# Exploring a minibinder's interface with a DUF4258 protein

The surface this binder covered, on a bacterial DUF4258 domain-containing protein, was built largely from strands and the loops beside them, with aromatic and aliphatic side chains set among polar ones. The binder was a 73-residue miniprotein with three helices. Every structure and binding effect here came from a prediction model, so treat them as plausible estimates rather than measurements.

Target: MNLEQVQELVREGKYFYYTHALTEAKKDGVEPEDIIAVILTGEIIEEYPERKRLLIYGRMANNLPLHVVCDYSAESLVIIPTVYIPDRRLWVRFRIRKPLRGEGRK

Starting binder: NEEPEEEEAAAAEAPPLGGSDAEEDAIQLLPFLMRLMKSGKMSKAEAIEVLMIMAKDLPPKTVQKLLRILMAQ

Modelled complex:
């Protein structure tokens, strides 16, 4: 499923928050309408096809970044299992996961 | 701790809960699907598909109970 398809379902009200997503949003002061706005205006920054999930990045009205996970296992409804404010130490421009070069090869 | 990389996909996408909220989420999903059906936004067949997919890890008796309620609509 692509971003436009997800956004269309969301505009039609065909989305559902898991309890975990609402709990995490509340901890961070993120309102449900902030989550929807990020889905509708953001961009896909990672895809997880084995679990049928997308990671969307965008900016909230207060200019803080938000990461929203969308589950598209069902074709007629988007599930939102989690959201979080990304840590700048883990993400370049909140979009690109930083490589941990602690190479590991020791 | 330095490992490698990877792929922290788990950190970005996974809910940390071990499924203890799955039954609650499915129970809350049911009235939501019924509202979409009543408003004409979703057919009964679509609502059944959503419930079966999103509740697939719940006990079969729980899924059957939720399906019976949905199908009575």

Each round mutated the current lead, initially the starting binder, and was compared against it.

## Round 1: E5V, D25A, L29M, L33F

In the binder's second helix, D25 packed on the target's Y18 and hydrogen-bonded to T19, L29 rested on F16, and L33 grazed L77. Binder E5 brushed target L100. Predicted binding became far weaker, with no reliable pose. Alanine cannot make D25's side-chain hydrogen bonds, a plausible cause, though any of the mutations could have contributed.

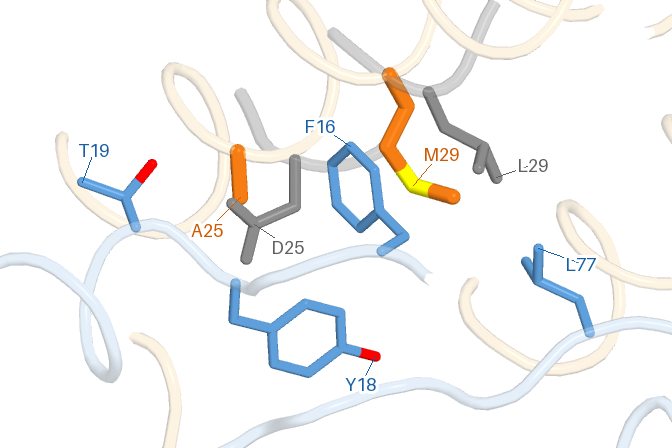
D25A and L29M with target F16, Y18, T19 and L77; in close-ups, old side chains are gray, new ones orange and target residues blue. Dashes in these pictures mark polar contacts in a single prediction; the description keeps to bonds found in a majority of the models.

## Round 2: A10Q

A10, in the binder's first helix, had no steady contact. Glutamine was predicted to be harmless. It only skimmed the target's Y84, apparently too lightly to matter, and the lead stayed.

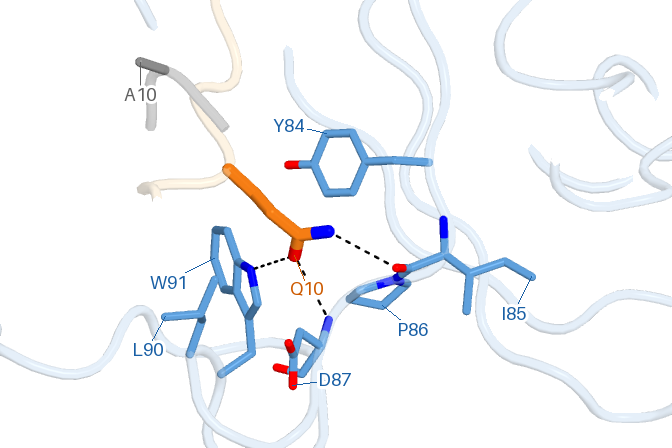
A10Q with target Y84, P86, L90 and W91.

## Round 3: M54E

The third helix's M54 packed against target Y18 and I79. Predicted binding was essentially unchanged, so the mutation was set aside. Glutamate kept the I79 contact and hydrogen-bonded to Y18, but repulsion from the target's nearby D71 may have cancelled that gain.

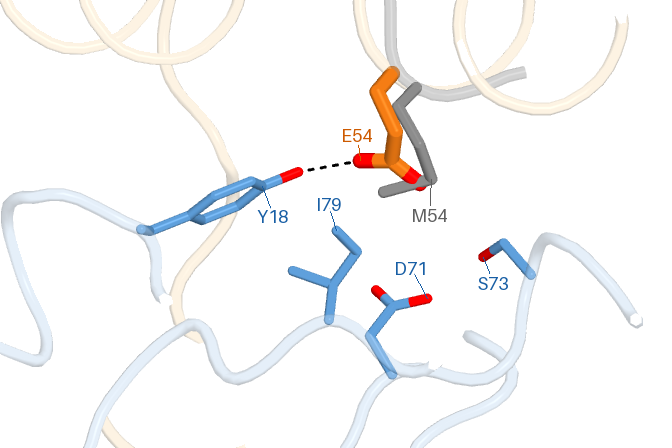
M54E with target Y18, D71 and I79.

## Round 4: E8I, A12M, D21E, D25A

Binder E8 had no regular partner, A12 lay on target W91, and the loop residue D21 grazed target T19 and H20. Binder D25 held Y18 and T19. This variant was a much poorer predicted binder and could not be placed confidently. Sharing D25A with round 1 raised suspicion of that mutation without isolating it.

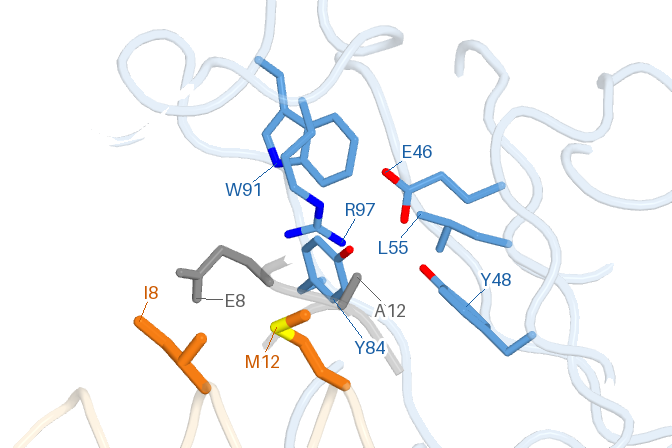
A12M and E8I with target Y48, Y84, W91 and R97.

## Round 5: E13V

E13, in the first helix, leaned on the target's Y48. The swap made no real predicted difference and was not kept. Valine packed there too, suggesting the charge was dispensable, while binder Q28 lost its packing on target F16.

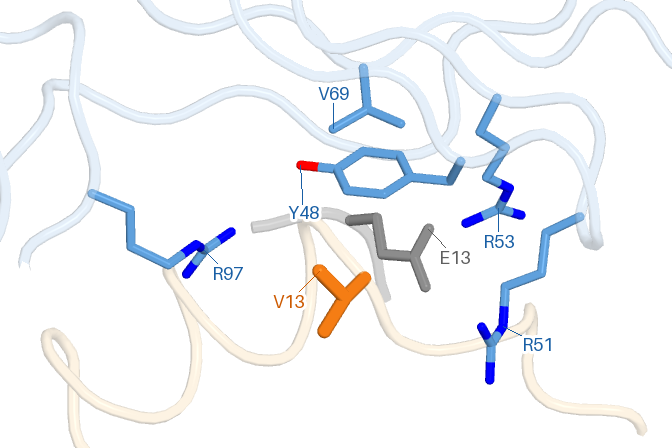
E13V with target Y48, R51 and R53.

## Round 6: K41Y, E46Y

The binder's loop residue K41 hydrogen-bonded to the backbone of target E12 and, through its own backbone, to K14. Binder E46 packed on target S76. The pair was predicted to be very harmful, leaving no trustworthy pose. Bulky rings may fit these polar sites poorly, but neither was tested alone.

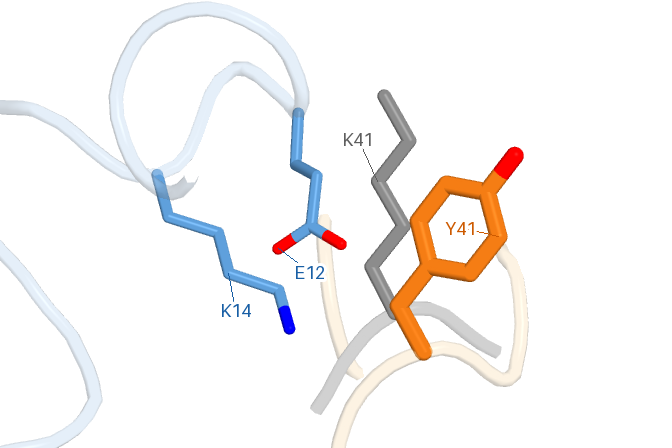
K41Y, overlaid on the earlier pose, with target E12 and K14.

## Round 7: E3D, A9S, E24M, M42A

Binder M42 packed on target S76, while A9 and E24 just reached the target's R97 and T19; E3 made no steady contact. Predicted binding weakened. The binder moved, none of the new residues held a contact, and its Q28 stopped packing on target F16. Shortening M42 possibly removed useful support.

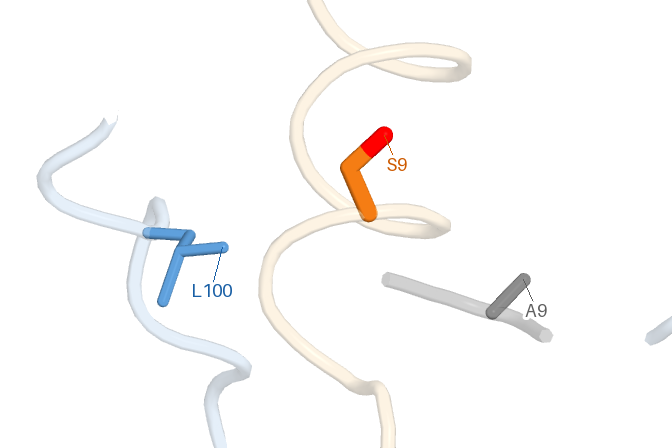
A9S with target L100.

## Round 8: V50F

V50, in the third helix, nestled against target A74 and L77. Phenylalanine made a far poorer predicted binder. The ring also reached target I79, but the pose shifted: binder M42 left target S76, while binder A9 gained a backbone hydrogen bond to R97. The ring was probably too large for this site.

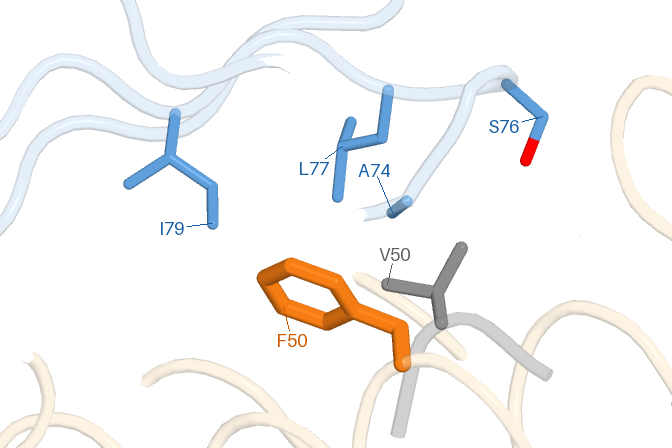
V50F with target A74, S76, L77 and I79.

## Round 9: E2N, E13Y, L29I, L36A

Binder E13 and L29 sat on target Y48 and F16, L36 brushed target G13 and L77, and E2 had no steady partner. Predicted binding fell sharply. In a shifted pose, binder Y13 met target L90, I29 stayed on F16, and A36 lost touch. New contacts elsewhere apparently could not offset losses that included binder F32's packing on target Y15 and K41's bond to E12.

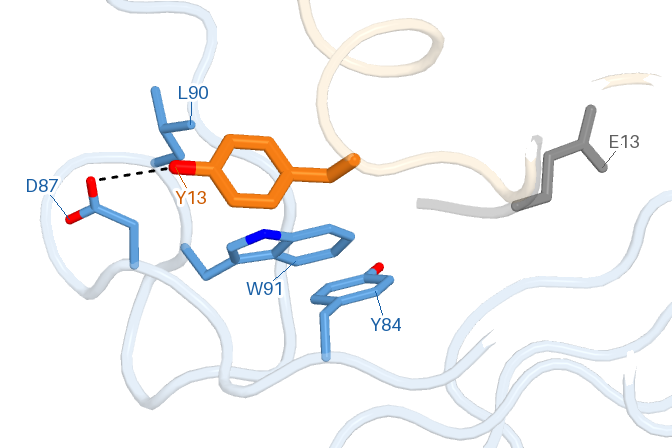
E13Y with target Y84, L90 and W91.

## Round 10: L36R

L36, in the second helix, made only glancing contact with target G13 and L77. Arginine was predicted to be severely harmful, and no convincing pose emerged. A long, charged side chain may be hard to accommodate here, or may disturb the binder's own packing.

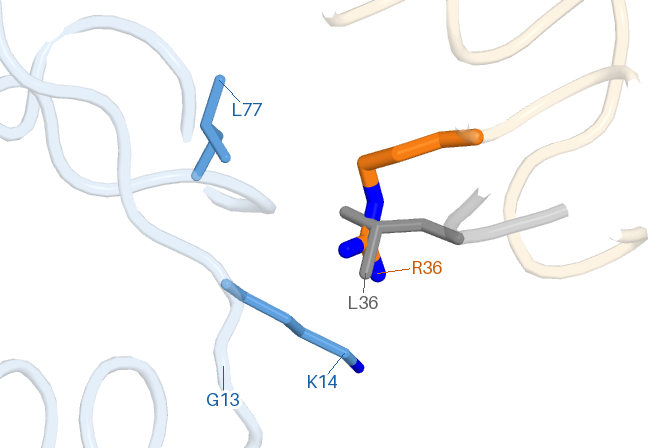
L36R with target G13, K14 and L77.

## Round 11: A9E, D25E

Binder A9 grazed target R97, and D25 engaged Y18 and T19. The result was a poorer predicted binder. Binder E9 still only grazed R97, and E25 kept the hydrogen bonds while adding packing on target T19. The pose moved, perhaps to make room for glutamate's extra carbon.

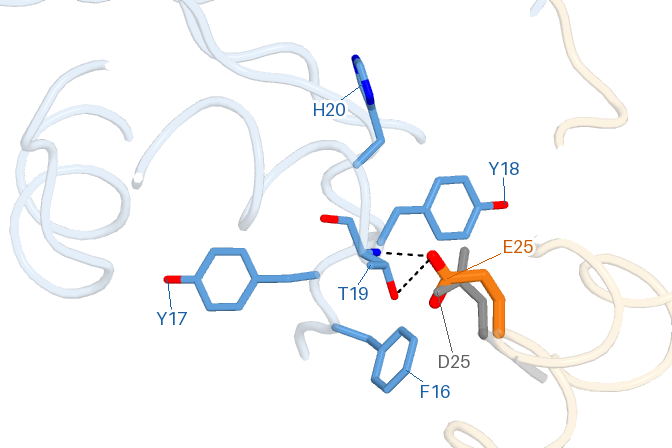
D25E with target F16, Y18, T19 and H20.

## Round 12: D21E, M54E

Binder D21 lightly touched target T19 and H20, and M54 lay against Y18 and I79. Together the mutations were predicted to be helpful, and this became the current lead. Binder E21 hydrogen-bonded to the backbone of target H20, E54 behaved as in round 3, and Q28's packing on F16 loosened. Since M54E alone had been neutral, the longer reach at 21 likely mattered, alone or in combination.

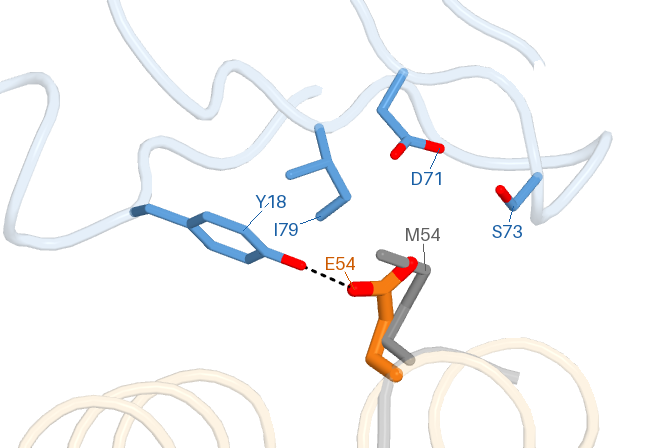
M54E with target Y18, D71 and I79.

## Round 13: A9R, A10Q, A14G, Q28H

In this lead, A9 and A10 lacked steady contacts, A14 packed on target P81, and Q28 skimmed F16. Predicted binding grew stronger, and all four mutations were carried forward.

In a new pose, binder R9 formed salt bridges with the target's E24 and D28. Binder Q10 packed on target Y84, P86 and L90 and hydrogen-bonded to W91 and nearby backbone, while G14 and H28 touched only lightly. Better anchoring of the first helix was a plausible explanation, though A10Q alone had been neutral earlier.

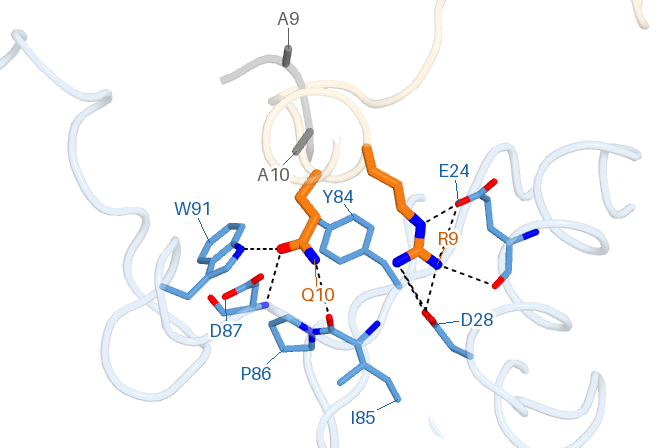
A10Q and A9R with target E24, D28, Y84, P86 and W91.

## Round 14: L17M, D25E

The binder's loop residue L17 and its D25 both packed on target Y18, with D25 also bonded to T19. This pair was predicted to be harmful. Both replacements preserved those contacts, but binder E21 lost its packing on target T19, which E25 now packed against. The longer residue may have crowded its neighbour.

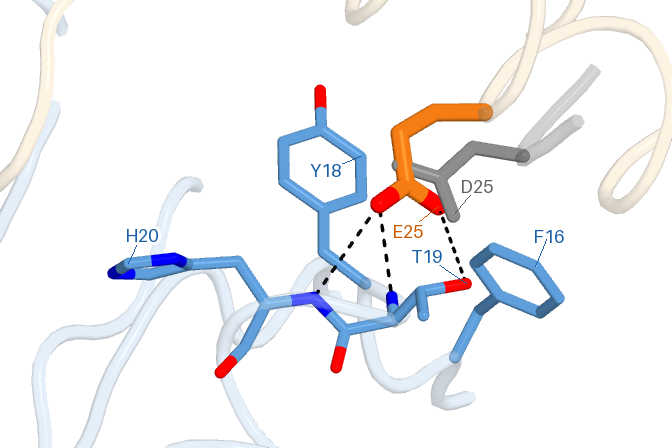
D25E with target F16, Y18, T19 and H20.

## Round 15: E21M

Binder E21 packed on target T19 and hydrogen-bonded to the H20 backbone. Methionine gave a better predicted binder and took over as the current lead.

It packed on target F16 and Y18, with a backbone hydrogen bond to Y18. As the pose shifted, binder L17 gained target Y48, R51 and R53, while the first helix shed several contacts. A long, flexible, nonpolar side chain probably suited these aromatic rings better than an acid did.

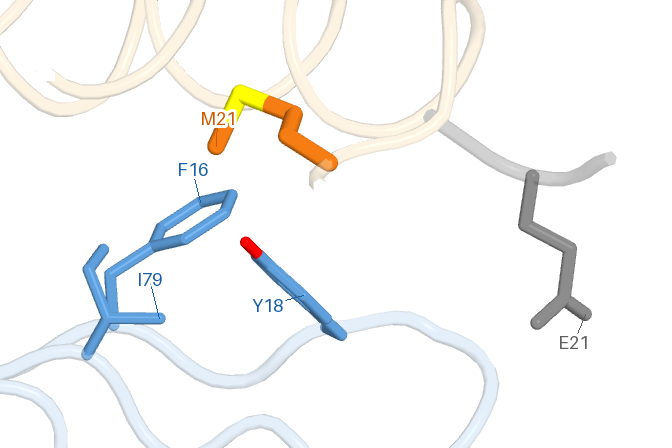
E21M with target F16, Y18 and I79.

## Round 16: D25E, K38R

Binder D25 still held target Y18 and T19, whereas K38 had no steady contact. Predicted binding was much weaker. Binder E25 lost the T19 hydrogen bonds in a shifted pose, and H28 came off target F16. With R38 making no steady contact either, D25E was the likelier cause.

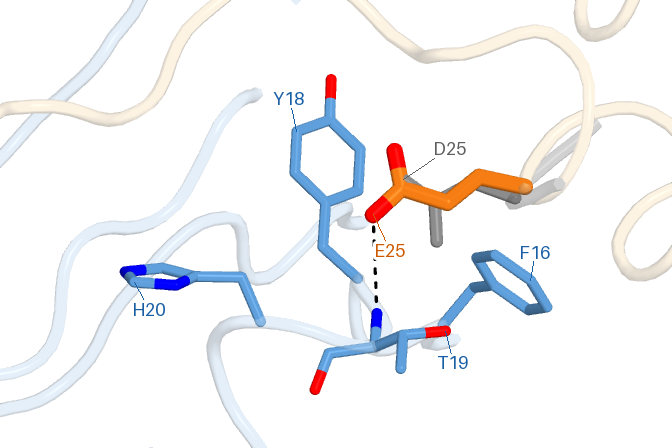
D25E with target F16, Y18, T19 and H20.

## Round 17: R9L, P15V, G19H, E24Y

Binder R9 and P15 had no steady contacts by now, G19's backbone hydrogen-bonded to target R53, and binder E24 brushed T19. The set was predicted to be harmful. Binder V15, H19 and Y24 added packing on target Y84, H20 and T19 respectively, while L9 added none and H28 left F16. These contacts did not clearly explain the decline.

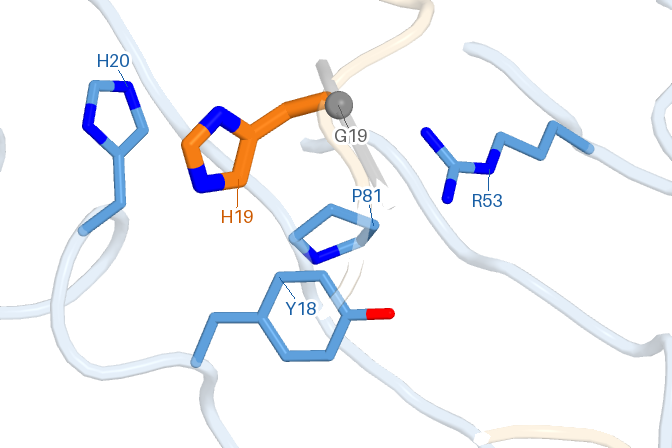
G19H with target Y18, H20, R53 and P81.

## What this target wants

The best design came from round 15. Carrying A9R, A10Q, A14G, D21M, Q28H and M54E, it was a far better predicted binder than the start, with a confidently modelled interface.

Final binder: NEEPEEEERQAAEGPPLGGSMAEEDAIHLLPFLMRLMKSGKMSKAEAIEVLMIEAKDLPPKTVQKLLRILMAQ

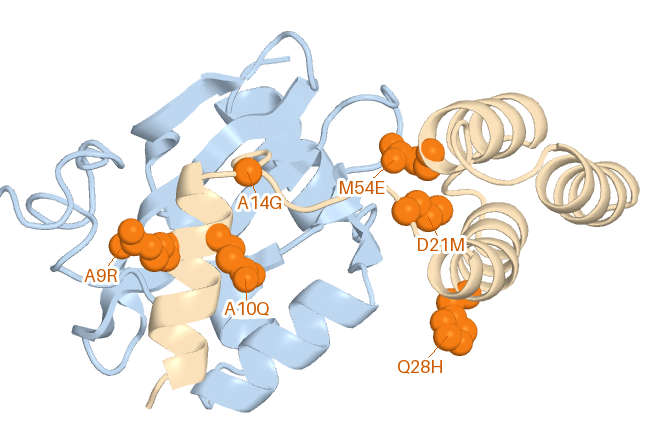
The final complex, with the target pale blue, the binder pale orange and side chains changed from the start as orange spheres.

The predictions favor covering the target's Y15, F16, Y18 and L77 with nonpolar or aromatic side chains, supplied by binder M21, H28, L29 and F32. They also favor a short acid at binder position 25 to hydrogen-bond with target T19. Every variant with alanine or glutamate there fared worse, although each carried other mutations.

Around that centre, the favored design used binder L17 against target Y48 and R51, the backbone of residues 17 to 19 against R53, and K41 against E12 and K14. Binder M42, E46, V50 and I53 covered the target from S73 to L77, and position 54 accepted methionine or glutamate beside I79. The first helix was absent from the final model's main contacts.

The predictions argue against phenylalanine at binder position 50, arginine at 36, and tyrosines at 41 and 46 together. On this surface, extra contacts did not reliably mean stronger predicted binding, particularly when existing ones were lost.